A single glutamate, exposed on a helix and flanked by leucine, alanine and histidine, is the feature around which this binding site is organised. It belongs to a nucleotidyltransferase from Flammeovirga, and the binder facing it is a nanobody, a single antibody domain that reaches its target mainly through three loops, CDR1, CDR2 and CDR3. Every structure and every ranking described here is computed; no experiment has confirmed any of them.

Target sequence: MDNFKELRWRERFQDLSKSFNKLEVALKRDHSDEIIRAGIIQFFEMTFELSWKTLKDYLESEGYEVKSPRATIQQAYQISVIKEGHQWIDALNKRNLMAHTYDEDLSLEAIHLIEKEYILLLRDLIKFFENEQ
Starting nanobody: QVQLVESGGGLVQAGGSLRLSCAASGITFRLRIMAWYRQDPGKQRALVARIGLFGITKYDDSVKGRFTISRDNAKNTVHLQMNSLKPEDTAVYYCNAAELLGTLSYWGQGTQVTVSS

This is the structural model for those sequences.
């Protein structure tokens, strides 16, 4: 049993939960405001990073060895920690691209994707970790 | 294999209307930005209209108020309603499907629109 890995994921989960709350609050603000849109993207990037790193630490505490975000998502899907493997990979790819868009219409599309689809992935994962505590 | 099949082009008198359709297969349609481009001889393709995953549209200034882009995710189709057509709207029109925030895109073979004065 890797006690440091178990303590690590529980600590990171607290940070994940805090970041997720900030993302939810930001999503309720006016998306026509450019500063609000930048904040939503920043909180999504932070929350997504924390989610797969928490997931990595959790899987390692359970005896799996995963070294990349993609491998972490794939292993989590294989053991049913997450159910939407393809959507998680899509979110991983889109996260890497969001900071580079300057087109307002495409930025709004990305924010709607976070709001309507990706937030659900994050919420389900947080629920999973809550039950594992 | 991805296929984008345009239809609805043709010859029409100035002031008339056409409705272009594009049927998509081999892609996850609801996750694509759909668009219509036009190409004039010797020029690069130019955006005419674009519609995002959640319905946010963008139009070239020359077609605003006359053209309407729409999508049907249940039928995997995108449409361009072209009203009040002018001779300068004459071009080959292409359906395009692209990734949101990516570089991968697919093109149809094009459909000719000809507007006579």

Numbering runs sequentially along each chain as shown, not by an antibody scheme. The glutamate is the target's Glu109. In the starting model, the nanobody's CDR2 covers it: Leu53, Phe54 and Ile56 each give it a backbone hydrogen bond, and Phe54 also lies against the target's His112, Leu113 and Lys116. At one side, the binder's Arg50 forms salt bridges with the target's Asp103 and Asp105; at the other, Arg30 in CDR1 pairs with Glu117. CDR3 supplies Leu100, against Lys94, Leu106, Glu109 and Ala110, and Leu101, against Leu97, Met98 and Thr101.

The first candidate carries Thr28Ile + Gly52Leu + Ala98Gly + Leu100Phe. It is predicted to be tolerated, ranking about level with the start, which remains the best design so far. Phe100 keeps Lys94, Glu109 and Ala110 and adds Leu113, but gives up Leu106. Leu52 now rests on Glu109, which Gly52 only grazed, while Ile56 loses its backbone hydrogen bond there. Position 98 touches nothing before or after, and Ile28 merely brushes His86. Gains and losses may roughly cancel.

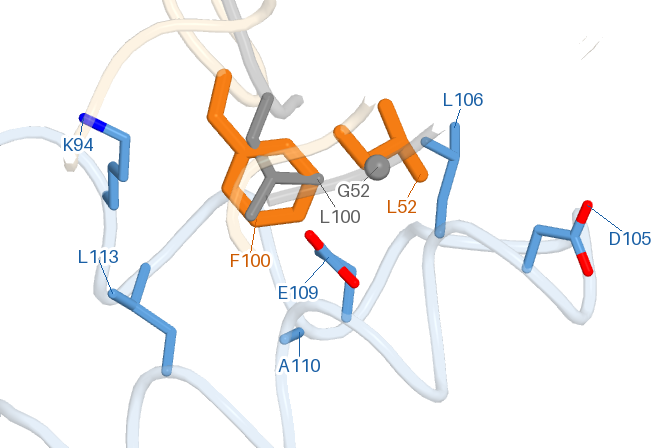
Leu100Phe and Gly52Leu beside target residues Lys94, Leu106, Glu109 and Leu113, with the old side chains in gray, the new ones in orange and the target in blue. Throughout, dashed lines are the polar contacts of just the one model drawn; a bond that most other predictions lack is treated as absent in the text.

Next comes Arg30Tyr + Leu100Lys, one edit in CDR1 and one in CDR3. The pair ranks worse, and the start is kept. Arg30 had held a salt bridge with Glu117, which tyrosine cannot form; Leu100 had nestled among Leu106, Ala110 and the carbon chains of Lys94 and Glu109. The new side chains have no reliable predicted placement. A likely factor is the charge that lysine brings to a largely greasy contact, close to the target's own Lys94.

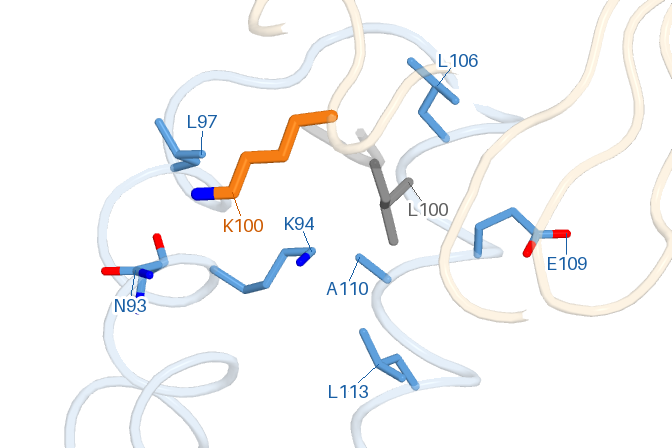
Leu100Lys, laid onto the earlier design's pose, near target residues Lys94, Leu106, Glu109 and Ala110.

Three CDR2 edits follow together: Arg50His + Leu53Tyr + Ile56Asn. This candidate is predicted to bind more weakly, so the start stands. Arg50 had bridged Asp103 and Asp105 and lain on Leu106; Leu53 had touched Leu113; Ile56 had filled the space between Asp105, Leu108 and Glu109. How the replacements sit is not confidently modelled. Histidine is usually a weaker partner for two acids than arginine, which may contribute, though the edits cannot be separated.

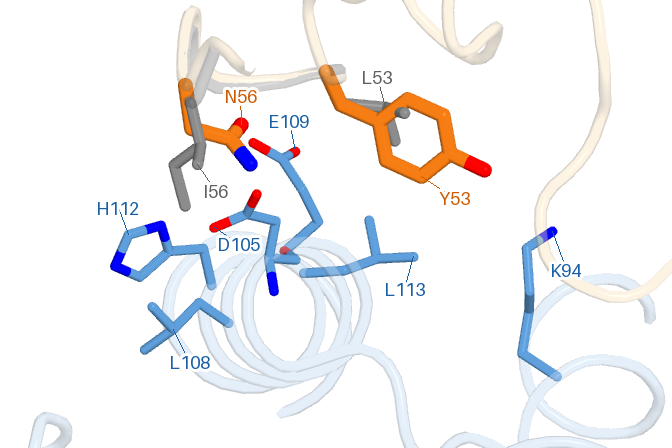
Leu53Tyr and Ile56Asn, laid onto the earlier design's pose, near target residues Asp105, Leu108, Glu109 and Leu113.

The following candidate makes modest swaps at three contact positions: Phe54Tyr + Ile56Leu + Leu101Met. Its predicted effect is negative, and the start is retained. Phe54 lay across Glu109, His112, Leu113 and Lys116, Ile56 against Asp105, Leu108 and Glu109, and Leu101 in the pocket of Leu97, Met98 and Thr101. All three replacements resemble what they replace, and without a dependable model of the new contacts the drop has no clear explanation.

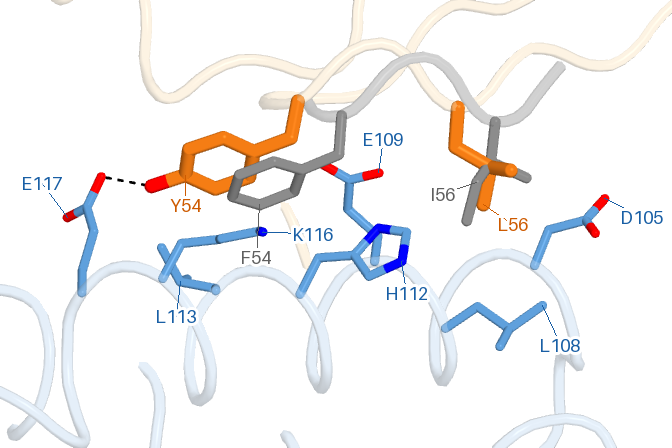
Phe54Tyr and Ile56Leu near target residues Asp105, Leu108, Glu109, His112 and Leu113.

Leu53Pro + Lys58Arg alters two CDR2 positions. It ranks far higher than the start and becomes the best design so far. Contacts around position 53 actually shrink: Pro53 rests on Glu109 but loses the backbone hydrogen bond and Leu113. Arg58 gains a salt bridge with Asp103, where Lys58 only skimmed Asp103 and Asp105. In CDR3, Leu101 now reaches Lys94, while Leu100 keeps only Glu109. The new salt bridge is a plausible contributor, but the two edits arrive together and neither can claim the gain.

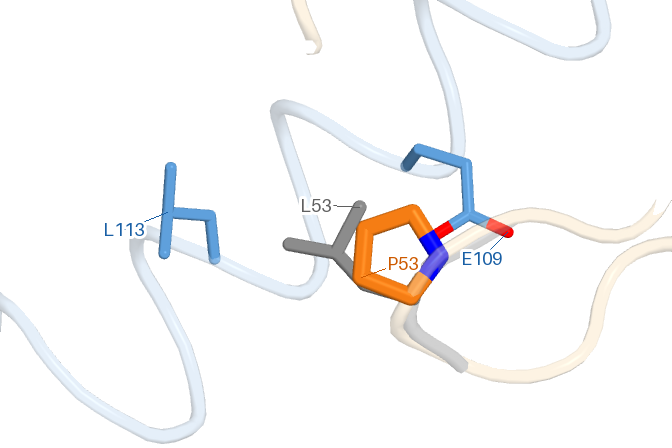
Leu53Pro beside target residues Glu109 and Leu113.

On that background, a candidate combines Leu31Tyr + Gly55Val + Leu101Pro. It is predicted to be strongly damaging, and the design with Pro53 and Arg58 is kept. Leu31 had brushed Leu113 and Glu117, and Gly55 had sat lightly by Glu109. Leu101 was far more engaged, against Lys94, Leu97, Met98, Thr101 and Ala110. No trustworthy arrangement emerges for the new residues. Proline's smaller, rigid side chain probably fills that pocket less well.

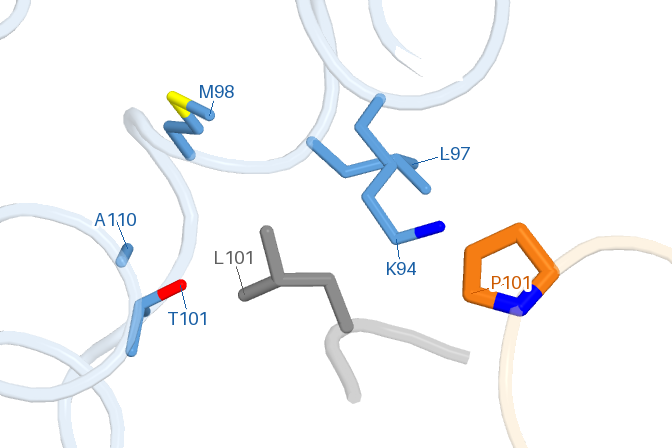
Leu101Pro, laid onto the earlier design's pose, near target residues Lys94, Leu97, Met98, Thr101 and Ala110.

Pro53Tyr + Leu101Tyr puts an aromatic residue in CDR2 and another in CDR3. The candidate ranks far worse and is not carried forward. Pro53 had offered Glu109 a compact surface, and Leu101 had occupied the same pocket described above. Neither tyrosine can be placed with confidence. At 101, a bulkier side chain with a polar hydroxyl may suit a space that had held leucine poorly, though the share owed to position 53 is unknown.

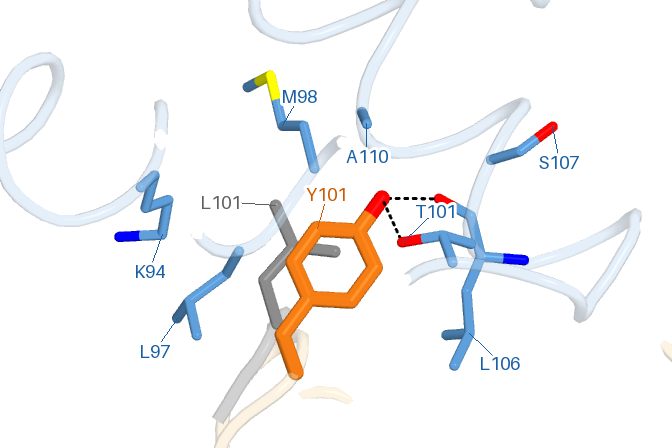
Leu101Tyr near target residues Lys94, Leu97, Met98, Thr101 and Ala110.

Leu31Tyr returns in the next candidate, now paired with Phe54Gln. The predicted effect is strongly negative, leaving the best design so far unchanged. Leu31 had made only slight contact with Leu113 and Glu117, whereas Phe54 covered Glu109, His112, Leu113 and Lys116. The modelled positions of the new side chains are unreliable. Glutamine lacks the aromatic face that phenylalanine presents to this patch, which is a reasonable, unproven, explanation.

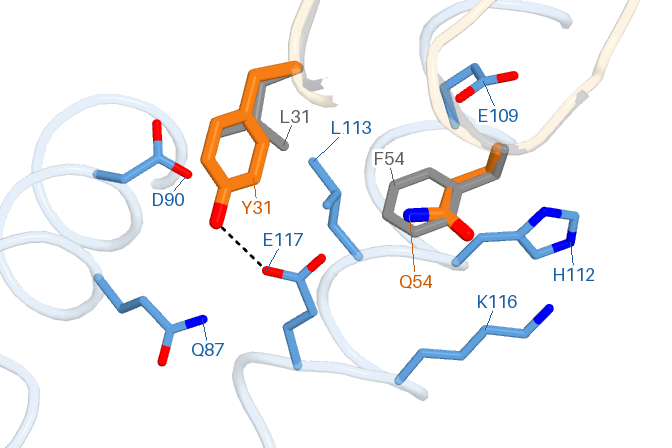
Phe54Gln and Leu31Tyr near target residues Glu109, His112, Leu113, Lys116 and Glu117.

Four edits are then spread over all three loops: Arg30His + Gly52Ile + Thr57Ser + Leu100Ile. This candidate is predicted to bind much more weakly, and the earlier design is retained. Arg30 had its salt bridge with Glu117, Leu100 its contact with Glu109; Gly52 and Thr57 only grazed Glu109 and Asp105. With no confident placement for the replacements, the contacts do not show which edit matters, and a fall this large remains unexplained.

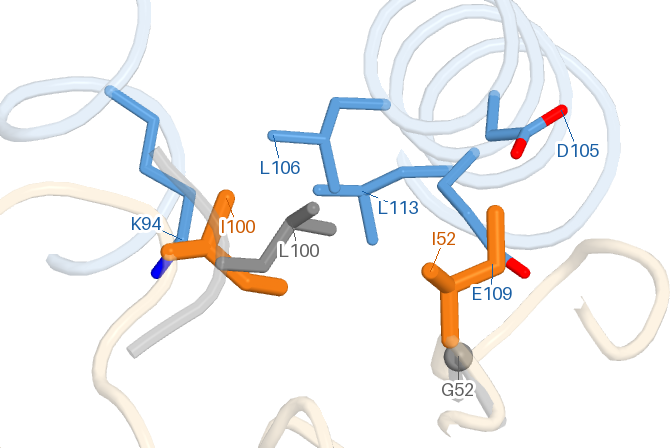
Leu100Ile and Gly52Ile, laid onto the earlier design's pose, near target residues Lys94, Leu106, Glu109 and Leu113.

Leu31Lys + Ile33Val + Phe54Tyr touches CDR1 twice and CDR2 once. It ranks better and replaces the best design so far. Tyr54 preserves every contact of Phe54, including the backbone hydrogen bond to Glu109, and adds a hydrogen bond to Glu117. Lys31 only grazes Glu117, and Val33 touches Leu106 more lightly than isoleucine did. Gly55 gains a backbone hydrogen bond to Glu109; the binder's Glu99 pairs with Lys94 but also sits near the like-charged Asp90. The added polar contact from Tyr54 may help, though the edits are not separated.

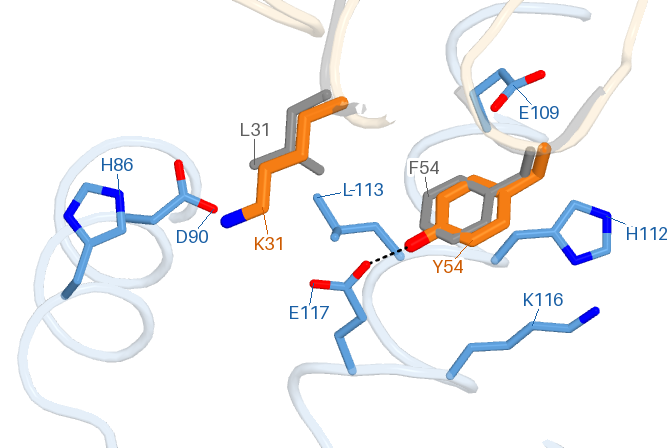
Phe54Tyr and Leu31Lys near target residues Glu109, His112, Leu113, Lys116 and Glu117.

The next candidate is Val33Ile + Pro53Leu + Arg58Lys + Ala98Gly. It is predicted to be tolerated, at about the same rank, so the current best stays. Leu53 trades packing on Glu109 for a backbone hydrogen bond to it. Lys58 keeps the salt bridge with Asp103 and lies against Asp105, which Arg58 had also bridged. Ile33 still just touches Leu106, position 98 stays free of contacts, and Arg30 loses its pairing with Glu117. Either basic residue can satisfy Asp103, which fits the small net change.

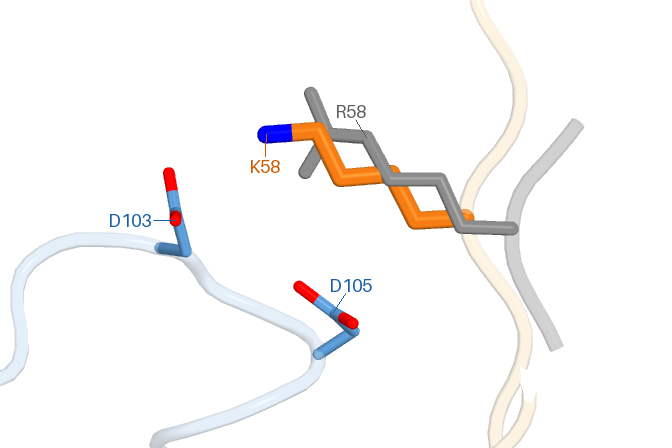
Arg58Lys beside target residues Asp103 and Asp105.

Gly52Asp + Tyr54Gly + Leu101Arg comes next. The candidate ranks far lower and is set aside. Tyr54 had covered Glu109, His112, Leu113 and Lys116 and bonded to Glu117; Leu101 had packed against Lys94, Leu97, Met98 and Thr101; Gly52 had sat close to Glu109. The model gives no firm position for the new residues. Glycine has no side chain to replace tyrosine's contacts, one probable cause among three combined edits.

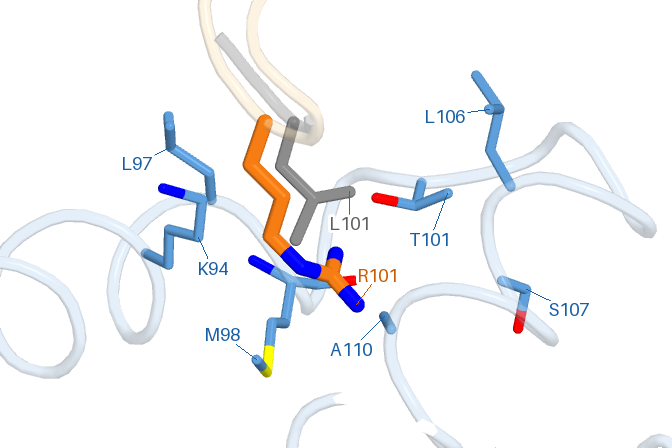
Leu101Arg, laid onto the earlier design's pose, near target residues Lys94, Leu97, Met98 and Thr101.

Arg58Lys appears again, this time with Thr103Pro in CDR3. The result is predicted to be neutral, and the best design so far is unchanged. Lys58 again holds Asp103 by a salt bridge and rests on Asp105, while position 103 of the binder meets nothing in either version. Ile56 gains contact with His112 as Leu100 gives up Leu113. Keeping a positive charge at 58 probably explains why little shifts.

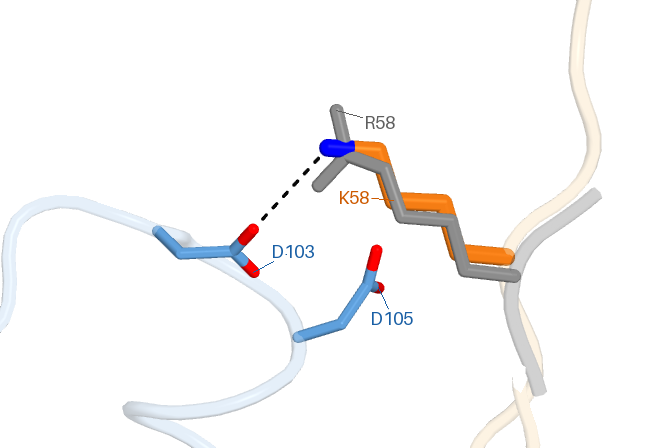
Arg58Lys near target residues Asp103 and Asp105, in the candidate that also carries Thr103Pro.

Lys31Ser + Ile56Met + Leu100Asp changes one residue in each loop. It is predicted to be severely damaging and is not kept. Lys31 had only grazed Glu117, but Ile56 packed on Asp105, Leu108 and Glu109 with a backbone hydrogen bond to the last, and Leu100 lay against Glu109 and Leu113. The replacements' contacts are not dependably predicted. Aspartate beside Glu109 would set two negative charges near each other, a likely penalty.

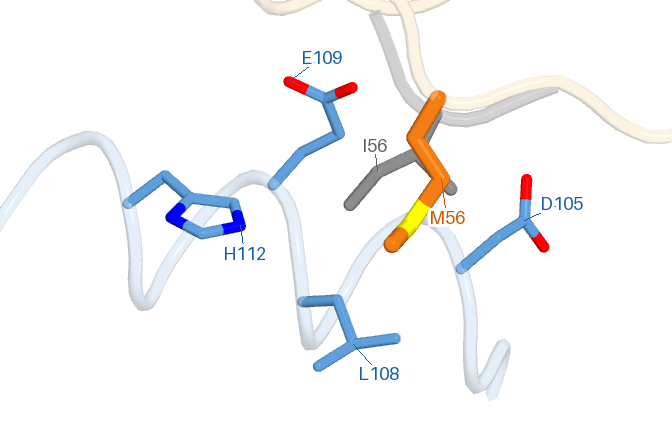
Ile56Met, laid onto the earlier design's pose, near target residues Asp105, Leu108, Glu109 and His112.

Val33Glu + Arg50Gln + Gly52Glu + Gly102Tyr is a broader set. It ranks far worse, and the best design so far remains in place. Arg50 had bridged Asp103 and packed on Leu106; Val33, Gly52 and Gly102 had made only light contact with Leu106, Glu109 and Leu97 respectively. None of the new side chains is placed with confidence. The set removes one positive charge and adds two negative ones opposite an acidic surface, which probably accounts for part of the loss.

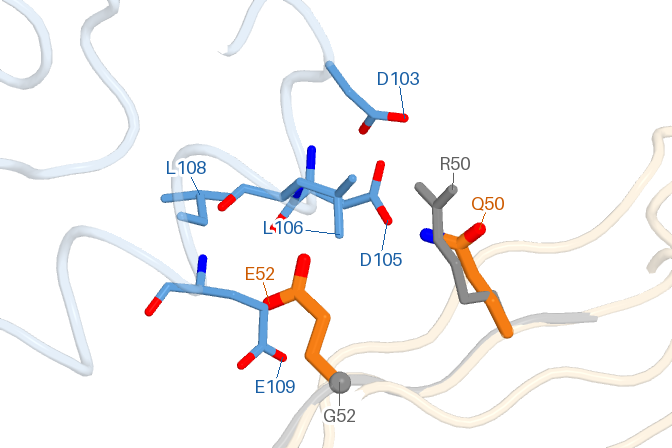
Arg50Gln and Gly52Glu, laid onto the earlier design's pose, near target residues Asp103, Asp105, Leu106 and Glu109.

Another candidate brings together Arg30Ser + Arg32Phe + Arg58Lys + Leu100Phe. It is predicted to bind more tightly and becomes the new best. Ser30 no longer reaches Glu117, but Lys31 now forms that salt bridge. Phe100 keeps Glu109 and Leu113 and adds Ala110; Lys58 holds Asp103 and packs on Asp105, and Ile56 gains His112. There are costs: Glu99 loses its salt bridge with Lys94, and Leu101 loses Thr101. Position 32 makes no steady contact either way. The larger aromatic surface at 100 may help, but no edit is isolated.

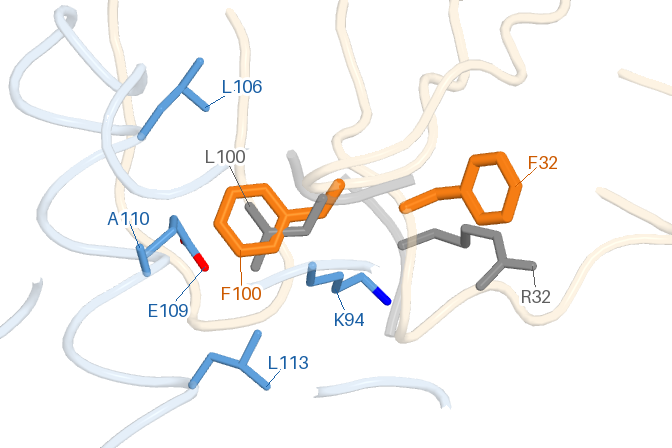
Leu100Phe and Arg32Phe near target residues Lys94, Leu106, Glu109, Ala110 and Leu113.

This is the overall best design, predicted to rank far above the start. Relative to that start it carries Arg30Ser + Leu31Lys + Arg32Phe + Ile33Val + Leu53Pro + Phe54Tyr + Leu100Phe; position 58 has returned to lysine.

Final nanobody: QVQLVESGGGLVQAGGSLRLSCAASGITFSKFVMAWYRQDPGKQRALVARIGPYGITKYDDSVKGRFTISRDNAKNTVHLQMNSLKPEDTAVYYCNAAEFLGTLSYWGQGTQVTVSS

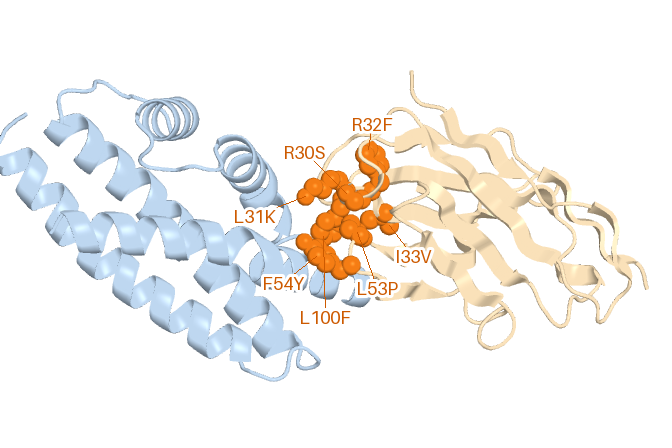
The whole final complex, with the target in pale blue, the binder in pale orange and the side chains that differ from the start as orange spheres.

What the predictions favor is a binder that covers Glu109 with CDR2 and frames it with positive charge. Position 54 wants an aromatic side chain: tyrosine belongs to the best design, though it also appeared in one weaker set, while glutamine and glycine came only in sets that fell badly. Isoleucine at 56 is the safest choice, since asparagine, leucine and methionine all arrived in losing combinations. Proline at 53 is favored, leucine looks acceptable, and tyrosine fared poorly twice in company.

Toward Asp103 and Asp105, arginine at 50 and either lysine or arginine at 58 are the sensible choices. Glu117 appears to want a basic partner, which Arg30 or Lys31 can supply, although one candidate lost that bridge without a clear change in rank. In CDR3, position 100 favors phenylalanine or leucine and seems to reject charge; isoleucine there remains doubtful. Leucine at 101 should be left alone, because methionine, proline, tyrosine and arginine all came in sets that ranked lower. Negative charge near Glu109 is best avoided, as is extra bulk at Gly55, with the caution that these warnings, too, rest on edits tested in groups.